# A nanobody against ferrous iron transport protein A

The target is ferrous iron transport protein A from Planctomycetales: MSDIENPDQYTLDRLPVGATARVRAVQGDDAIAIRLLEMGILEGESIELVGAAPLGDPLEFRVQGYHLSLRKTEARRVVVEPDA

The binder is a nanobody of 126 residues, which starts as: QVQLVESGGGLVQPGGSLRLSCAASGSIYSDNTMGWYRQAPGKQRELVAHIDSGGSTDYADSVKGRFTISRDNAKNTVYLQMNSLKPEDTAVYYCNEYADPFADDPDGVSIKLVSWGQGTQVTVSS

## The site

The target offers a helical stretch carrying Ala31, Ile32, Arg35, Leu36, Glu38 and Met39, and a strand running from Tyr66 to Leu70. Glu60, Arg71 and Glu74 lie nearby. The nanobody meets this surface with its CDR3 loop and the framework residue Trp116.

Numbering is sequential along each chain and follows no antibody scheme. All changes are in the binder, and all residues numbered 98 or above belong to it. The complexes are modeled, so every structure and binding outcome here is a prediction, not a measurement.

## CDR3 along the helix and strand

The first variant, Val109Ala, Ser110Arg, Lys112Ser and Leu113Met, is predicted to be highly detrimental to binding relative to the starting design. In that design, Val109 rests against the target's Ala31, Ile32 and Arg35, while Ser110 hydrogen-bonds to Arg71 and Glu74. The variant cannot be placed reliably, so its contacts are unknown. Alanine offers less nonpolar surface, and arginine may be repelled by Arg71.

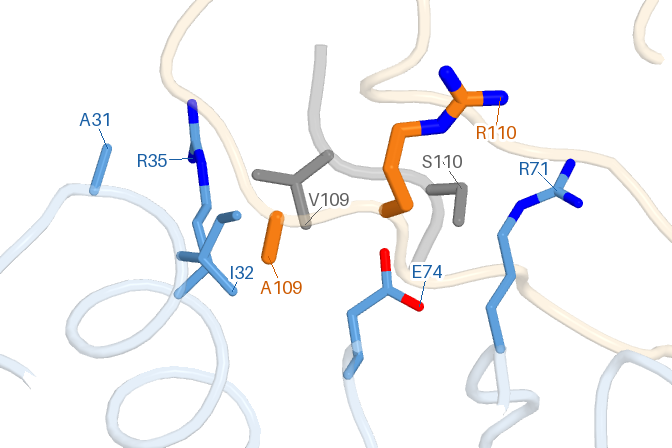
Ser110Arg and Val109Ala near target Ala31, Ile32, Arg35, Arg71 and Glu74, with old side chains gray, new ones orange and target residues blue. In every panel, a dashed line is a polar contact in that particular model; the description keeps to bonds found in a majority of the models.

With Tyr98Asp, Asp107Glu, Lys112Asn and Leu113Asn, predicted binding is far down against the running best. Again no dependable complex emerges. Leu113 normally lies against the target's Met39 and Tyr66, a greasy patch that would poorly repay the cost of stripping water from asparagine. The other changes, including lengthening the acid that pairs with Arg35, may also contribute.

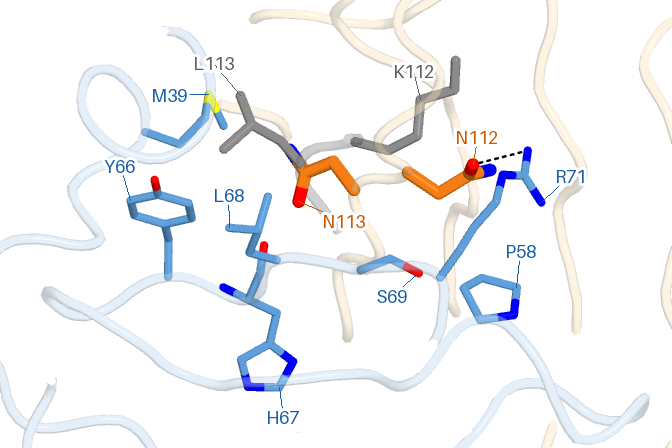
Leu113Asn and Lys112Asn beside target Met39 and the strand from Tyr66 to Ser69.

Placed in the running best, Tyr98Thr, Asp107Ser and Lys112Asp seem strongly unfavorable to modeled binding. Thr98 gives up the tyrosine's contact with target Ser69, and Ser107 makes a hydrogen bond to Arg35 in place of a salt bridge. Asp112 keeps the backbone bond to Ser69, which needs no particular side chain. The unchanged Ser110 also loses its hold on Arg71 and a backbone bond to Glu74, suggesting that the disturbance spreads along the loop.

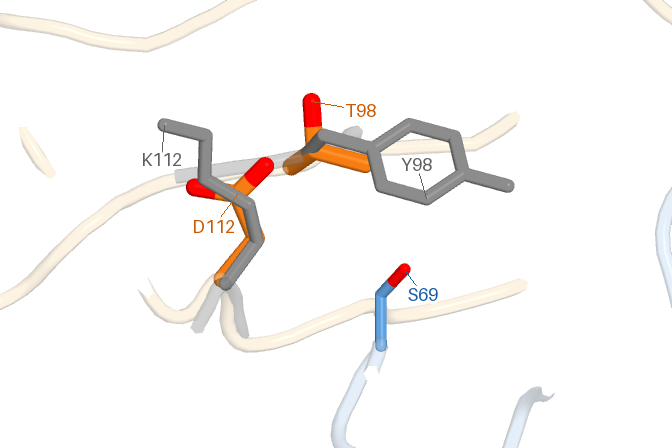
Lys112Asp and Tyr98Thr with target Ser69.

Pro101Leu, Asp105Phe and Val109Lys are expected to be very harmful to binding compared with the running best. The model finds no convincing arrangement. Pro101 ordinarily touches the target's Met39, and Asp105 forms a salt bridge with Arg35. Removing that acid while adding a lysine near the same arginine plausibly turns attraction into repulsion.

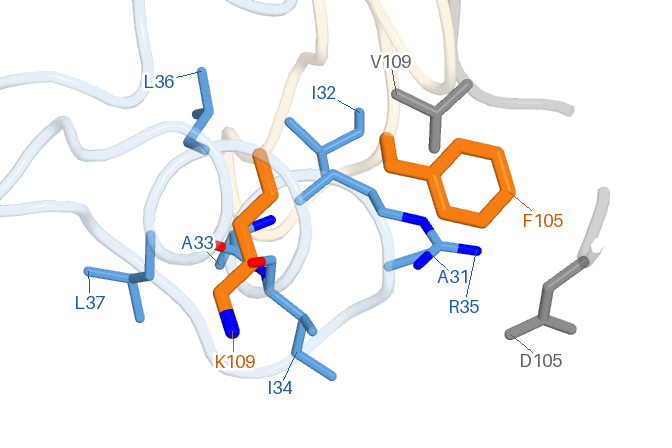
Val109Lys and Asp105Phe, laid onto the earlier design's pose, along the target helix from Ala31 to Leu37.

Val109Ile and Ser110Lys on the binder send computed binding sharply down from the running best. The binding geometry is left uncertain. Isoleucine adds only one carbon beside the target helix, whereas lysine brings length and positive charge toward Arg71. The earlier Arg110 variant makes lysine the likelier culprit, though neither basic residue is tested alone.

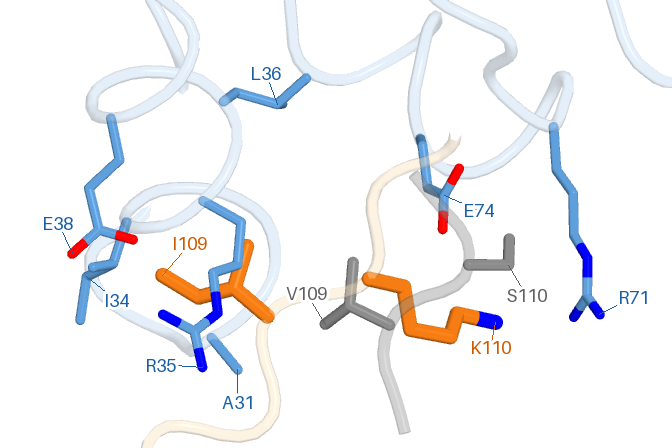
Val109Ile and Ser110Lys, laid onto the earlier design's pose, near target Ala31, Arg35, Arg71 and Glu74.

## Arg35, Arg71 and the strand edge

It seems from the model that Tyr98Glu, Gly108Glu, Val109Thr and Ser110Asp, placed in the running best, are favorable to binding. Asp110 forms a salt bridge with the target's Arg71 and retains the backbone hydrogen bond to Glu74. Thr109 leaves Ala31, stays against Ile32 and Arg35, and adds a hydrogen bond to that arginine. Neither new glutamate makes a lasting contact, and Val114 slips off Leu68. The salt bridge is an appealing explanation, but the changes arrive together. All four are carried forward.

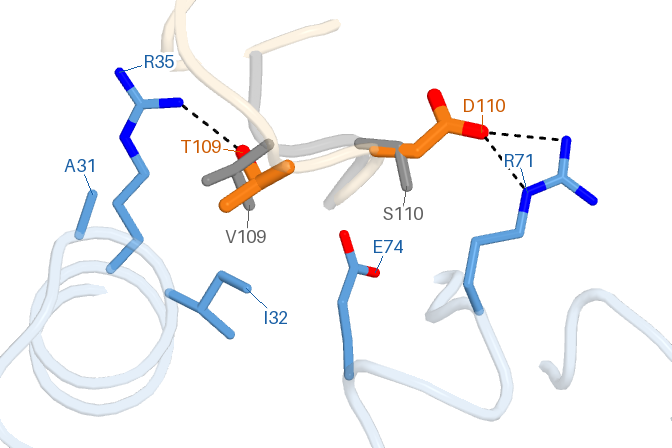
Val109Thr and Ser110Asp with target Ala31, Ile32, Arg35, Arg71 and Glu74.

Asp105Glu and Val114His are predicted to be severely detrimental to binding relative to the new running best. Glu105 preserves the salt bridge to target Arg35 and adds a backbone hydrogen bond, although Thr109 loses its own bond there. His114 keeps the backbone pairing with His67 and gains a hydrogen bond to Ser69, but no longer nestles against Glu60 and His67. A compact valine may fit this strand surface better than a polar ring.

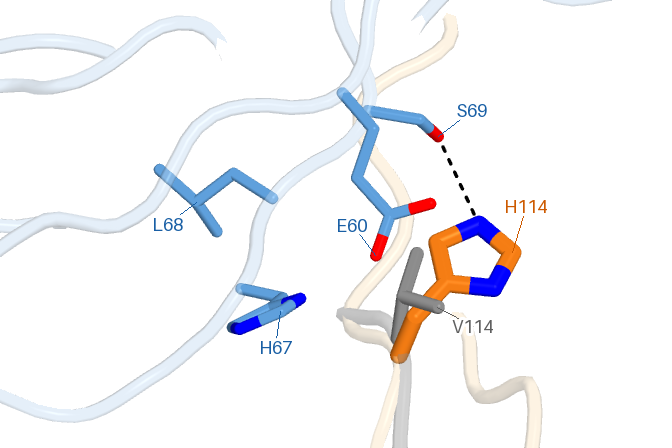
Val114His against target Glu60, His67, Leu68 and Ser69.

With Thr109Phe and Asp110Ser, modeled binding falls far below the running best. Phe109 touches the target's Ile32, Arg35 and Glu74 but cannot make threonine's side-chain hydrogen bond. Ser110 stays beside Arg71 without the salt bridge. Elsewhere, Asp100 pairs with Arg35, and Ile111 reaches Met39 and Glu74. These gains apparently fail to offset the lost charge pair, the bulky ring, or both.

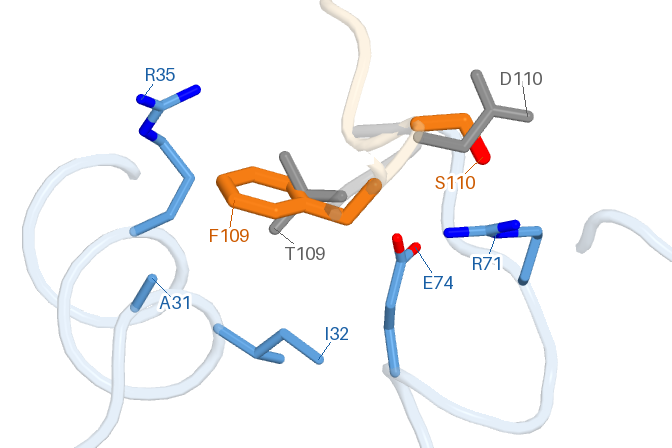
Thr109Phe and Asp110Ser near target Ile32, Arg35, Arg71 and Glu74.

In the running best, Glu108Gly, Thr109Val, Asp110Ser and Leu113Ile appear strongly unfavorable to predicted binding. Position 108 stays clear of the target, Val109 regains Ala31, and Ile113 keeps Met39 while losing Leu68. Ser110 loses Arg71 and only grazes Glu74. As in the previous variant, Asp100 finds Arg35, so an extra salt bridge there seems a poor substitute for the one at Arg71.

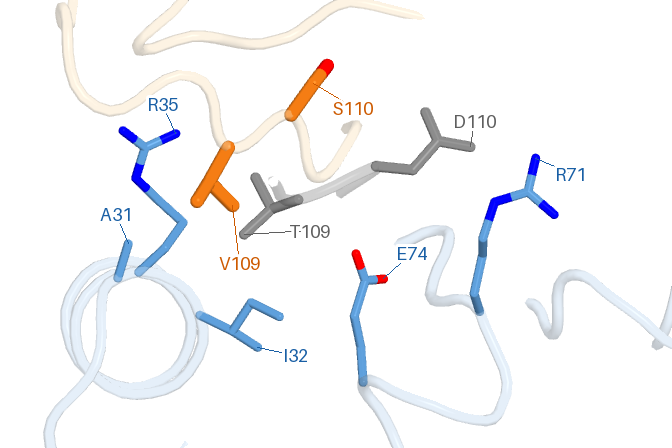
Thr109Val and Asp110Ser near target Ala31, Arg35, Arg71 and Glu74.

## The surface around Met39

Met34Arg and Leu113Ile are likely, by the prediction, to benefit binding relative to the running best. Binder position 34, in CDR1, has no persistent target contact with either side chain. Ile113 holds the target's Met39 and trades Leu68 for Tyr66. Its branching close to the backbone may suit an extended segment lying along a strand, though an indirect effect of Arg34 cannot be excluded. Both changes are kept, and the result suggests that Ile113 was not the main problem in the previous variant.

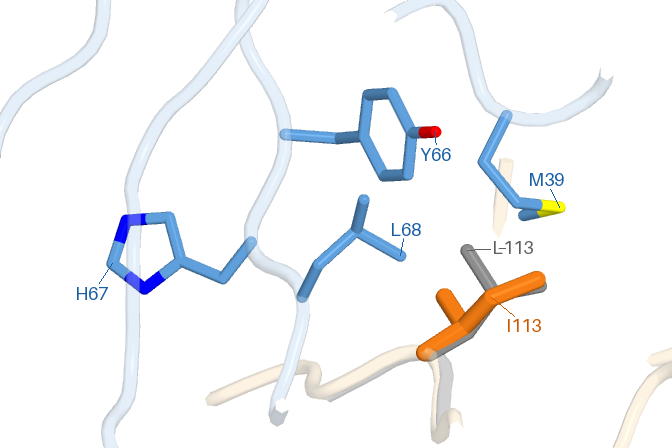
Leu113Ile among target Met39, Tyr66, His67 and Leu68.

Phe102Leu, Thr109Gly, Ile111Leu and Ile113Pro on the binder put expected binding far down against the running best. No trustworthy docked structure results. All four original residues touch the target: Phe102 at Arg35 and Met39, Thr109 at Ile32 and Arg35, Ile111 at Arg35, Leu36 and Leu70, and Ile113 at Met39 and Tyr66. Reshaping so much of the contact surface, with a flexible glycine and a constrained proline, probably spoils the fit.

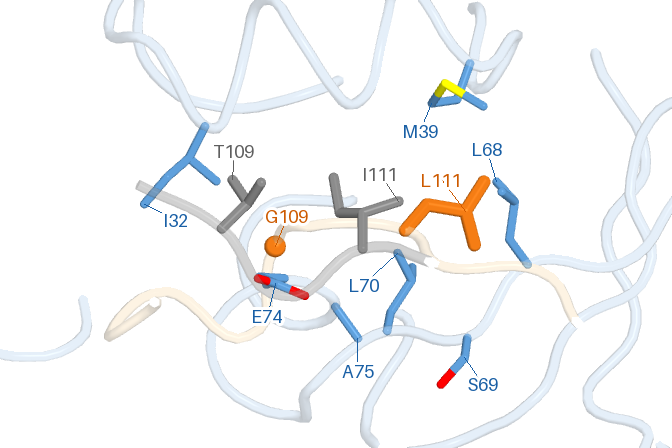
Ile111Leu and Thr109Gly, laid onto the earlier design's pose, near target Ile32, Met39, Leu70 and Glu74.

Phe102Tyr, Glu108Arg and Lys112Ala seem unfavorable to computed binding when placed in the running best. Tyr102 keeps the ring's contacts and adds hydrogen bonds to the target's Glu38 and the backbone of Arg35. Ala112 preserves the backbone bond to Ser69. However, Glu108 now rests against Ala31 and Arg35 in the running best, and Arg108 only brushes Arg35, perhaps because like charges repel. Asp110 also sits close to the acidic Glu74, and Asp105 loses a backbone bond to Arg35. Added hydrogen bonds do not guarantee a better design.

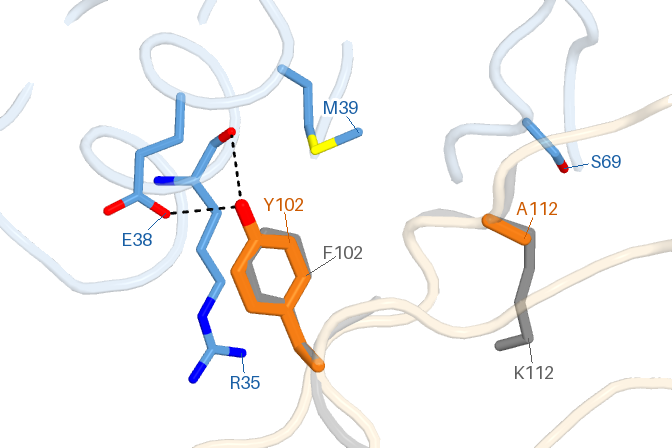
Phe102Tyr and Lys112Ala with target Arg35, Glu38, Met39 and Ser69.

## The helix face and neighboring strand

Ile28Thr, Ala103Pro and Thr109Val are predicted to be beneficial for binding relative to the running best. Neither binder position 28, in CDR1, nor position 103 has a stable target contact before or after. Val109 touches the target's Ala31 in place of Ile32 and Arg35, giving up threonine's hydrogen bond, and Asp105 loses a backbone bond to Arg35. The contacts do not explain the gain, although proline might stiffen CDR3 in a useful shape. All three changes go forward.

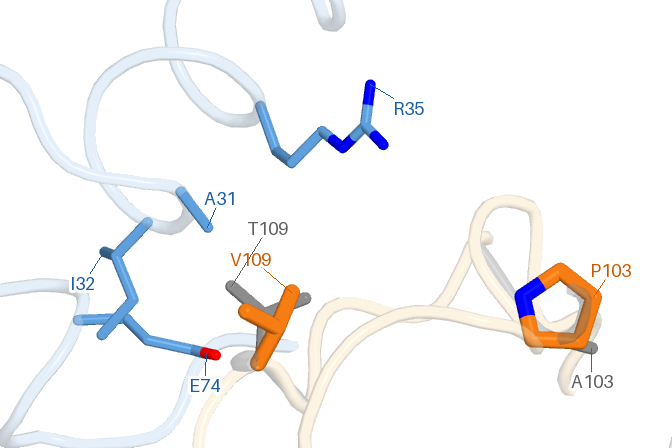
Thr109Val and Ala103Pro, shown with target Ala31, Ile32, Arg35 and Glu74.

With Asp110Ser and Ile113Pro, predicted binding drops steeply from the running best. Pro113 still touches the target's Met39 and Tyr66 and adds Leu68, while Asp107 gains a backbone bond to Arg71 and Ile111 spreads to Met39 and Glu74. Yet Ser110 again forfeits the Arg71 salt bridge. That recurring loss may be responsible, or proline may strain the segment between the strand-pairing residues Lys112 and Val114.

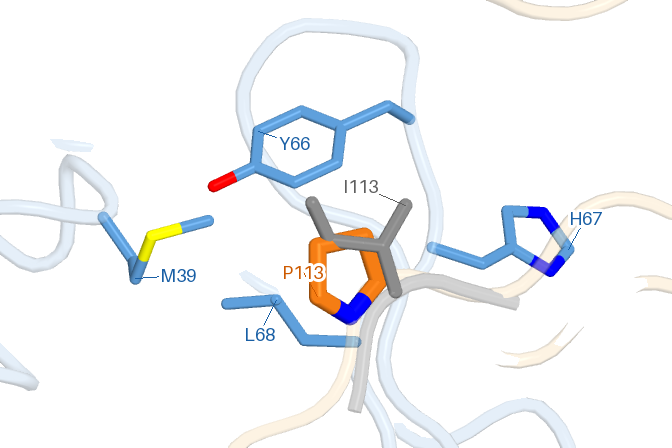
Ile113Pro beside target Met39, Tyr66, His67 and Leu68.

It seems that Phe102Ala, Asp105Gly, Val109His and Ile111Met, placed in the running best, are highly unfavorable to modeled binding. Ala102 loses the target's Met39 and scarcely reaches Arg35, and Gly105 gives up the salt bridge. His109 merely skims Ile32, Arg35 and Glu74. Met111 keeps isoleucine's partners and adds Ile32 and Glu74, but that wider reach probably cannot replace both the ring and the acid at Arg35.

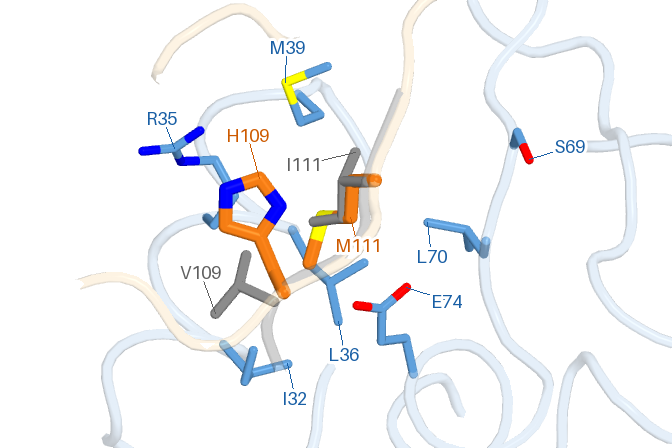
Ile111Met and Val109His among target Ile32, Arg35, Leu36, Leu70 and Glu74.

Phe102Ile, Asp110Ile, Ile111Asp and Ile113Leu are expected to be very detrimental to binding relative to the running best. The variant has no well-defined position on the target. In effect, positions 110 and 111 swap chemistry: a hydrocarbon replaces the partner of the target's Arg71, and an acid replaces the partner of Leu36 and Leu70. Both look mismatched, and losing the Phe102 ring may add to the cost.

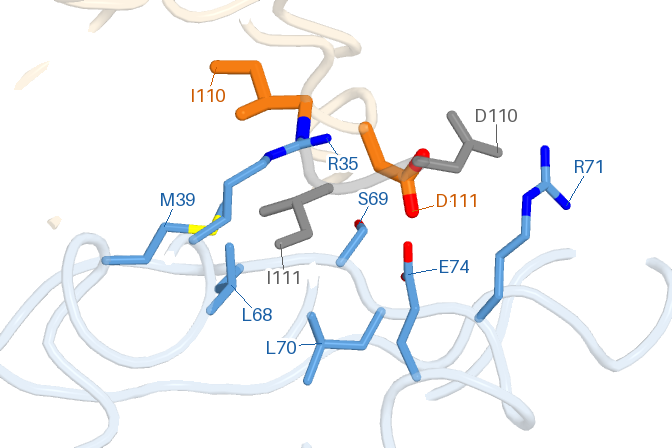
Ile111Asp and Asp110Ile near target Arg35, Met39, Leu70, Arg71 and Glu74.

## What this target wants from a binder

The best design overall carries Ile28Thr, Met34Arg, Tyr98Glu, Ala103Pro, Gly108Glu, Ser110Asp and Leu113Ile, with position 109 back at valine. It is predicted to bind far better than the start, with a confidently modeled interface.

Its sequence is: QVQLVESGGGLVQPGGSLRLSCAASGSTYSDNTRGWYRQAPGKQRELVAHIDSGGSTDYADSVKGRFTISRDNAKNTVYLQMNSLKPEDTAVYYCNEEADPFPDDPDEVDIKIVSWGQGTQVTVSS

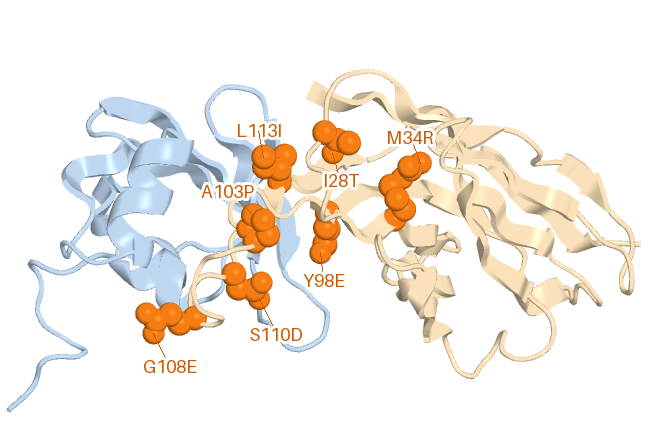
The whole final complex, with the target pale blue, the binder pale orange and side chains that differ from the start as orange spheres.

The predictions favor a CDR3 that pairs with the target's strand, covers its nonpolar patches and offers acids to its arginines. Because changes come in groups, each preference is an inference.

Binder Lys112 and Val114 make backbone hydrogen bonds to target Ser69 and His67, while Trp116 hydrogen-bonds to Glu60. The nonpolar contacts come from a branched Ile111 against Leu36 and Leu70, Ile113 against Met39 and Tyr66, and Pro101 and the aromatic Phe102 over Met39. Asp105 pairs with Arg35, and Asp110 with Arg71. Position 109 appears to suit a small branched residue, valine or threonine. Glu108 is less clear-cut, since it ends up touching Ile32 but close to the like charge of target Asp30.

The predictions argue against positive charge at binder positions 108 to 110, removing the acids at 105 or 110, rings at 109 or 114, and shrinking Phe102. They also disfavor polar residues at 111 or 113 and proline at 113. Extra contacts seldom seem to compensate when one of the charge pairs or well-fitted nonpolar side chains is lost.